# Tuning a nanobody against an archease domain

The target is an archease domain-containing protein, possibly represented here by a single domain. Its binding site spans a set of β-strands, an adjoining loop and nearby helices.

Target sequence: MIELGKCLGIYRFQSAEVLDLSAWPRPTTADIALRAFASSPSRLFTEATLGMQNILLSENAQKNLNTHIRSSGVWQISAPRNRDEKQWDLLLVQWMEEVLYRSEIHGEWLVDCHLNFQWNTKEVIVNAQVSWIENEEIEREIEIKAVTTHELQFSELKQGENAYSTWEQVPDFQGPGWFCDVVFDI

Starting nanobody: AVQLQASGGGFVQPGGSLRLSCAASGFTGKLLQMGWFRQAPGKEREFVSAIFLPGGRTYYADSVKGRFTISRDNSKNTVYLQMNSLRAEDTATYYCAANILEDPSSSRGTRYWGQGTQVTVSS

Backbone model:
């Protein structure tokens, strides 16, 4: 009973103070989630990804993040395309899993990214320009076992449209712009 | 050959300002990040500031936040470090660094270093 309450880590994120682009963790009963928003899909992938990474860090690691030497590179993923409609939500899940994989297998803790998308007839290719630090220098507070599709959302809202939040500490998102909701299994 | 040409160092009194510049050339790959490190005698090299070029996001060590500003001129592959409110503890050799992905089949870029430029803050 008390363990379920302790699994609800709610973290407030500020990713772009001038642009009000941020990511907000959402409470769940047994898992953790985030909501992020941005002016474009590429920016939204960045904000959501940085939000996920920040959820994983201890407070001390968050405060010291900018003291580390940063590496850079390009990571690529692809996904099959079964419909004319762009499946941004599923692509975000796959990308976030790649980020977790890079940390676990290659020791590359992502700290920034800029994604370019090539939507072809049968596939989408993601080329991510990335920056990371070495994983051994990172103190983590929690572990994400999986990025889920539970209550997964990734949508563009028009002016006057709202994505309401049922979580007290997570703001509604009022368009225009893009938002996403992602739930993590911890 | 990759070259990082740094300039702008010098001698300045406490409270003064200097502007460092660094131009990257001689590469065929993708320039992903540029930044500044510094090293005082007897100390380890430490991070000062960086810019992640694809997204334009800037980063600063806590010791320089609010006093130093990194910026770029994309047309010349050049970054600048505007250093204001300089203090004696800012005295160091300042090194420009860049991360460049030269091999398109690799996922990891290579870090290159400039020669360094001396900044001395003393009354």
């Amino acid at each position: 009973m008390i363990e379920l309450g302790k699994c609800l880590g709610i973290y407030r994120f500020q990713s772009a103070e001038v642009l009000d682009l941020s990511a907000w963790p959402r409470p769940t009963t047994a898992d953790i989630a985030l909501r992020a928003f941005a002016s474009s899909p590429s920016r939204l992938f960045t904000e959501a990804t940085l939000g996920m990474q920040n959820i994983l860090l201890s407070e001390n690691a968050q405060k010291n993040l900018n003291t580390h030497i940063r590496s850079s590179g390009v990571w690529q993923i692809s996904a099959p395309r079964n419909r004319d409609e762009k499946q941004w939500d599923l692509l975000l899940v796959q990308w976030m899993e790649e980020v977790l994989y890079r940390s676990e297998i290659h020791g590359e803790w992502l700290v920034d990214c800029h994604l370019n998308f090539q939507w072809n007839t049968k596939e989408v290719i993601v080329n991510a320009q990335v920056s990371w630090i070495e994983n051994e220098e990172i103190e983590r507070e929690i572990e994400i076992k999986a990025v889920t599709t539970h209550e997964l959302q990734f949508s563009e809202l028009k002016q006057g449209e709202n994505a309401y939040s049922t979580w007290e500490q997570v703001p509604d998102f009022q368009g225009p712009g893009w938002f996403c909701d992602v739930v993590f299994d911890i | 050959a990759v070259q990082l040409q740094a300039s702008g160092g010098g001698f300045v009194q406490p409270g003064g300002s200097l502007r460092l510049s660094c131009a990257a050339s001689g590469f065929t790959g993708k320039l992903l990040q540029m930044g500044w490190f510094r090293q005082a005698p007897g100390k380890e090299r430490e991070f000062v500031s960086a810019i992640f070029l694809p997204g334009g996001r800037t980063y600063y060590a806590d010791s320089v936040k609010g006093r130093f500003t990194i910026s770029r001129d994309n047309s010349k592959n050049t970054v600048y470090l505007q250093m204001n409110s300089l203090r004696a503890e800012d005295t160091a050799t300042y090194y420009c660094a860049a991360n460049i992905l030269e091999d398109p089949s690799s996922s990891r870029g290579t870090r290159y270093w400039g020669q360094g430029t001396q900044v001395t803050v003393s009354s």

Numbering runs sequentially along each chain, without an antibody scheme. The nanobody's CDR3 pairs backbone to backbone with the target strand carrying S72 and V74, while CDR1 and CDR2 cover the neighbouring surface. All structures and binding outcomes here come from computation, not from experiments. Each variant is compared with the working design, the best one so far.

## Y59I + R108L

What happens when Y59 in CDR2 and R108 in CDR3 both become aliphatic? Computed binding goes down sharply. Y59 lay against target N66, R70 and D112 and hydrogen-bonded to D112, while binder R108 formed a salt bridge with target E108 and rested on W132. Neither replacement can make those polar bonds. The variant has no reliable pose, and either change could be responsible.

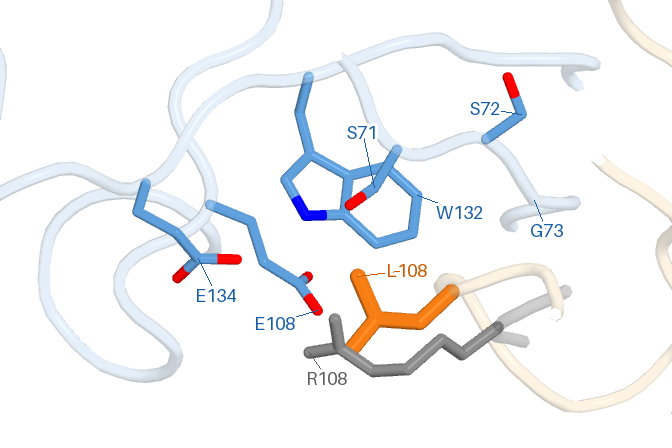
R108L overlaid on the earlier pose, with the old side chain gray, the new one orange and target residues including E108, W132 and E134 blue. In every panel, a dashed line is a polar contact in that particular model; some don't hold up in repeat predictions, and the text doesn't count them.

## F52H + Y59D

Can two CDR2 aromatics give way to more polar residues? The pair is predicted to be very harmful. F52 covered target D112, C113 and Q129 through S131, a patch that histidine may fill less well. Aspartate at 59 would put a negative charge beside target D112. Both explanations are inferences, since the variant cannot be placed with confidence.

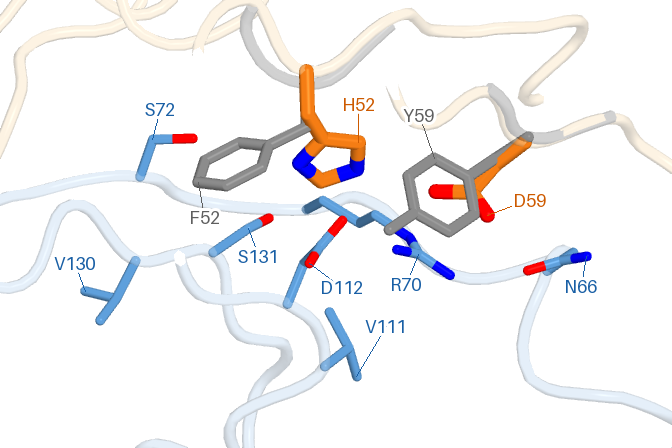
F52H + Y59D overlaid on the earlier pose, near target R70, D112 and S131.

## F52T

Is threonine enough at position 52? No, computed binding falls steeply, and no dependable pose emerges. This change stands alone, so it shows that F52 matters. A short, branched side chain probably cannot span the strands bearing target D112 and V130 as the ring did.

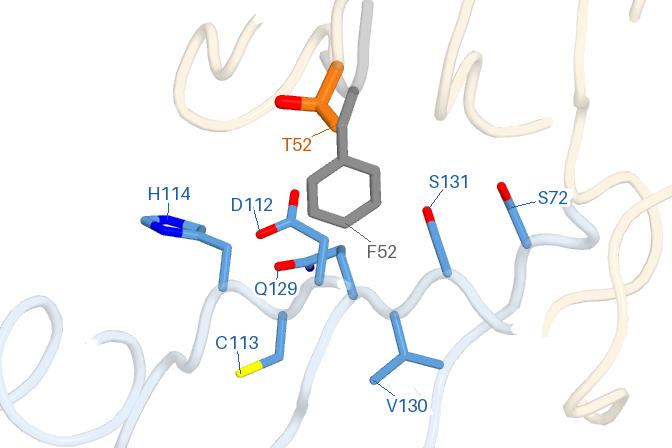
F52T beside target D112, C113, V130 and S131.

## F52T + R111K

Does the picture shift if lysine also replaces R111 in CDR3? This variant too is predicted to be strongly harmful, and its placement is uncertain. R111 donated a hydrogen bond to the backbone of target R70. Because F52T already causes a large loss, the result says little about lysine.

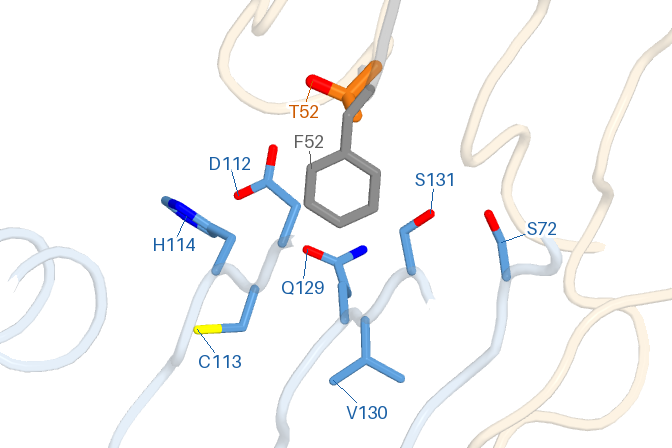
F52T from this pair, overlaid on the earlier pose near target D112, Q129 and S131.

## K30Y + Y59Q

What about adding a tyrosine in CDR1 while removing one from CDR2? Computed binding drops a long way, leaving no trustworthy pose. K30 only grazed target Q129, whereas Y59 was well engaged. Glutamine can hydrogen-bond but has no ring to lay against target R70 and D112. That may explain the loss, though added bulk at 30 could contribute.

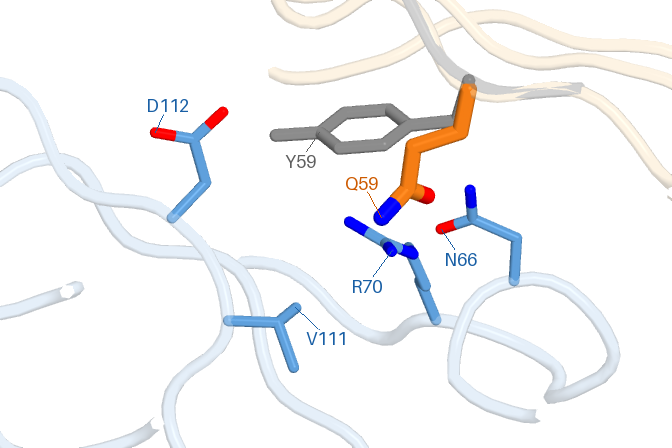
Y59Q overlaid on the earlier pose, among target N66, R70, V111 and D112.

## P54N + R111N

Can asparagine serve in both CDR2 and CDR3? Together these changes are predicted to do substantial harm. P54 sat against target H114 and Q129, and its ring may steady the loop. Asparagine at 111 may be too short to reach the target's R70 backbone. The pose is unresolved, and the two effects cannot be separated.

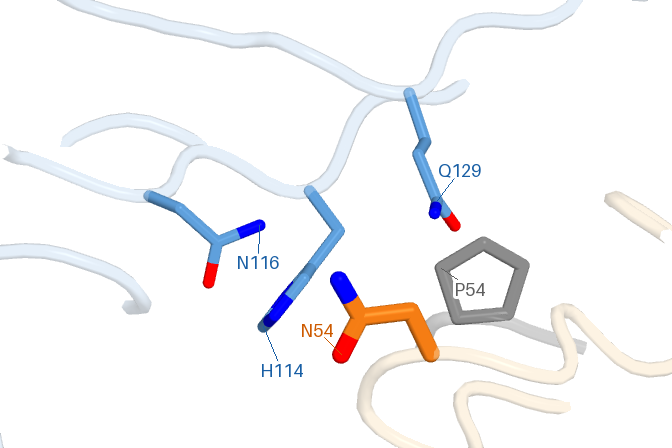
P54N beside target H114, N116 and Q129.

## K30T + G109A

What follows from shortening residue 30 and adding a methyl group at 109 in CDR3? Computed binding goes up greatly, and both changes enter the working design. T30, like the lysine, only brushes target Q129. A109 keeps glycine's backbone hydrogen bond with target S72 and now also nestles against that residue. Alanine may fill a small gap and stiffen the paired strand, but neither change is tested alone.

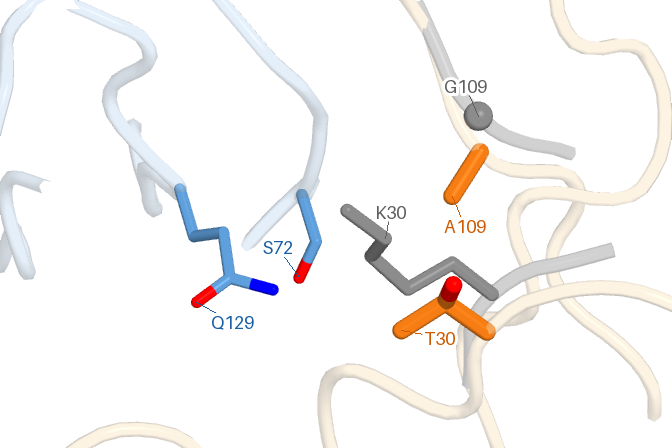
K30T + G109A with target S72 and Q129.

## L32I

Does it matter if L32 in CDR1 becomes its isomer? Yes, the change is predicted to be severely harmful. Leucine fitted against target S72, G73 and Q129. Isoleucine branches closer to the backbone and may suit this spot poorly, although there is no convincing pose to confirm it.

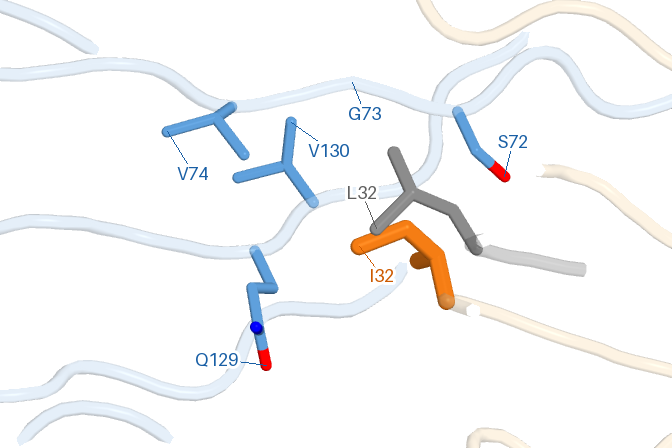
L32I near target S72, G73 and Q129.

## P54E

How does glutamate fare in place of the CDR2 proline? Computed binding goes down markedly. E54 still touches target H114 and Q129 and adds hydrogen bonds to N116 and Q129. Elsewhere, binder S107 gains a hydrogen bond to target R102, and L32 shifts from target S72 to V74, while binder F47 and F52 lose target N66 and C113 respectively. The new bonds may not repay the loss of proline's shape.

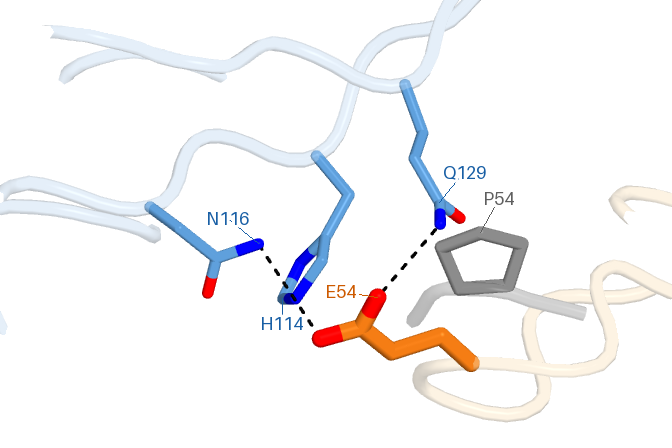
P54E with target H114, N116 and Q129.

## L32I + Y59K

What if isoleucine at 32 comes with lysine at 59? The prediction is again very harmful, with no settled pose. Lysine could in principle pair with target D112, but it gives up the ring that lay on R70 and D112. L32I is damaging by itself, so lysine's own effect remains unknown.

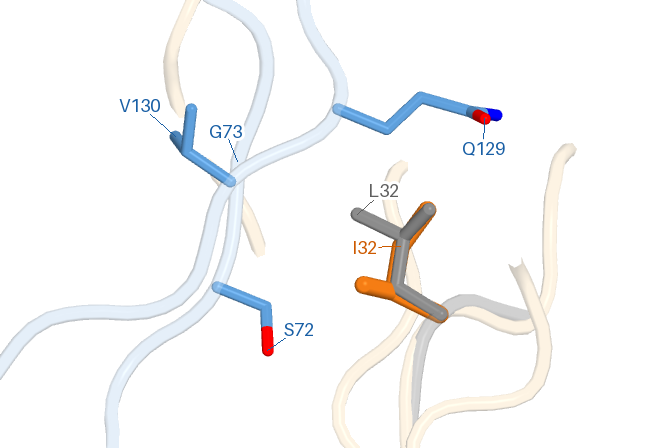
L32I from this pair, overlaid on the earlier pose near target S72, G73 and Q129.

## G55K

Is a long, charged side chain useful at G55 in CDR2? No, computed binding declines steeply. Glycine scarcely reached target H114, whereas lysine lies against both H114 and T46. Meanwhile, binder R57 loses its salt bridge with target E47. Lysine may disturb that pairing, or the loop may need glycine's backbone freedom.

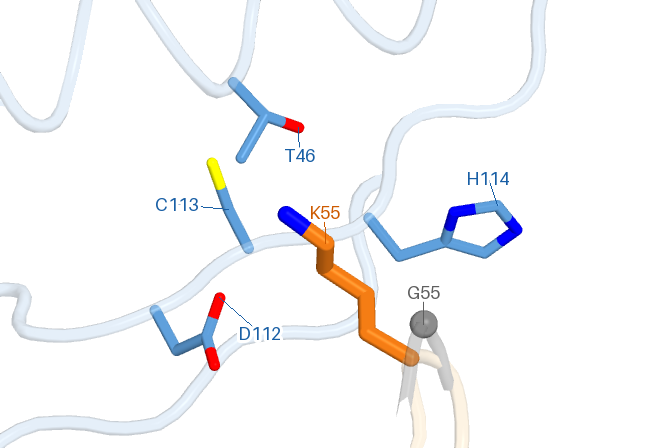
G55K near target T46, D112 and H114.

## Q33E

What does turning the amide at 33 in CDR1 into an acid do? It is predicted to be helpful, and E33 joins the working design. Glutamine hydrogen-bonded to target S131 and the R70 backbone. Glutamate keeps the S131 bond, adds one to S72, and lies against R70 in a salt bridge. Matching that positive charge without added bulk plausibly explains the gain. Binder F47 also reaches target T67 and Y59 bonds to the target's V111 backbone, although R57 loses its salt bridge with target D112.

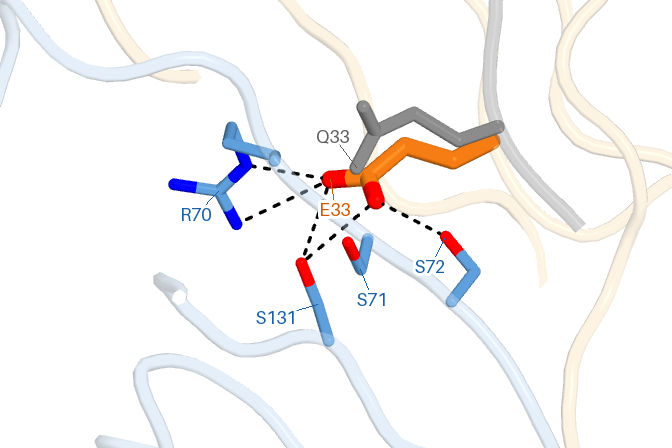
Q33E among target R70, S71, S72 and S131.

## E33Q + N99F

Suppose position 33 reverts while N99 in CDR3 becomes aromatic: what then? Computed binding goes down heavily, and the pose becomes unreliable. The reversion removes the charge facing target R70. Phenylalanine cannot reproduce asparagine's hydrogen bonds to target S72 and the R70 backbone, and may crowd them, so it probably adds to the loss.

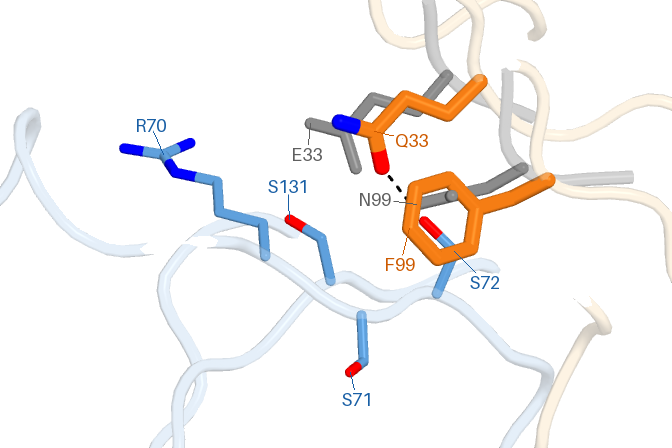
E33Q + N99F beside target R70, S72 and S131.

## P54L

Can hydrophobic leucine stand in for proline? The change is predicted to be highly harmful. Leucine keeps contact with target H114 and Q129, binder R108 gains a hydrogen bond to target S71, and F47 loses target T67. These small shifts do not explain the drop. As with glutamate, losing proline's backbone constraint is a plausible cause.

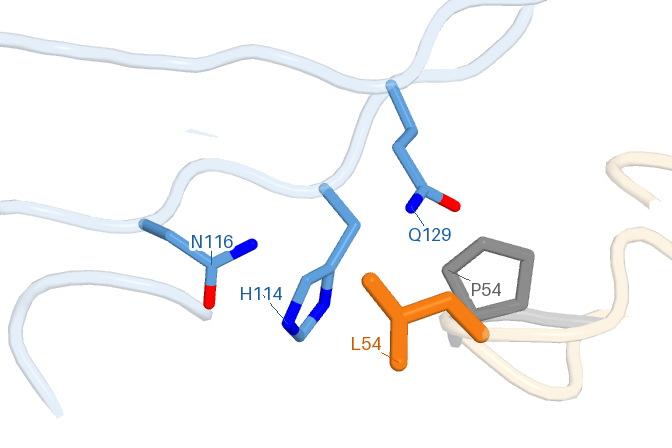
P54L beside target H114, N116 and Q129.

## R111K

How does lysine at 111 behave by itself? It is predicted to be harmless, with computed binding about level, and the working design keeps R111. Lysine retains the contact with target I69 and the hydrogen bond to the R70 backbone. It loses arginine's bond to target S71, which therefore seems dispensable.

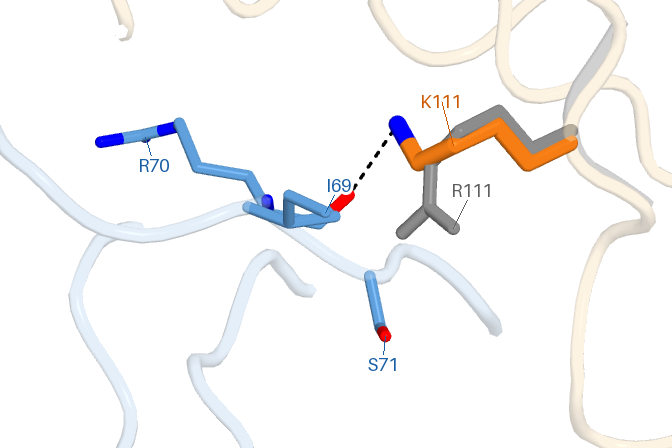
R111K with target I69, R70 and S71.

## The resulting design

The best design overall carries K30T + Q33E + G109A. It has a confidently modelled interface and is predicted to bind far better than the starting nanobody.

Final sequence: AVQLQASGGGFVQPGGSLRLSCAASGFTGTLLEMGWFRQAPGKEREFVSAIFLPGGRTYYADSVKGRFTISRDNSKNTVYLQMNSLRAEDTATYYCAANILEDPSSSRATRYWGQGTQVTVSS

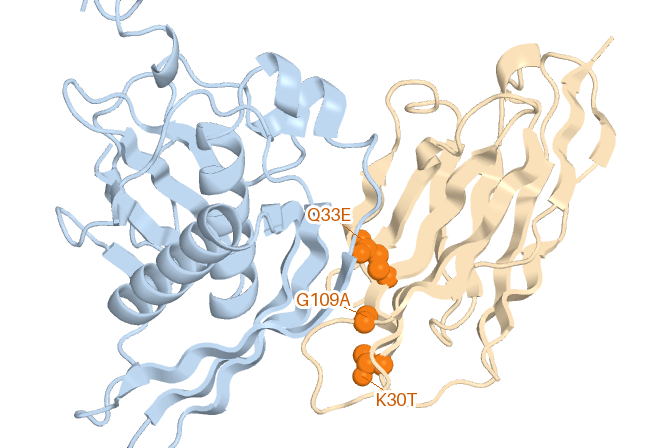
The final complex, with the target pale blue, the binder pale orange and the side chains of K30T + Q33E + G109A as orange spheres.

## What this target wants

Along the target's R70 to V74 stretch, the predictions favor backbone pairing through binder S107 and A109, with alanine supported only in combination with T30. They also favor an acid at binder position 33 facing target R70, and leucine at 32. Binder N99 supplies polar bonds and R108 pairs with target E108 and E134, though neither is changed alone. Binder position 111 accepts arginine or lysine.

In CDR2, the predictions favor phenylalanine at 52, proline at 54 and glycine at 55. Tyrosine at 59 also looks worth keeping, although all its replacements come with a second change.

They argue against shrinking F52, moving the branch of L32, or trading the CDR2 proline and glycine for longer side chains, even when those make new contacts.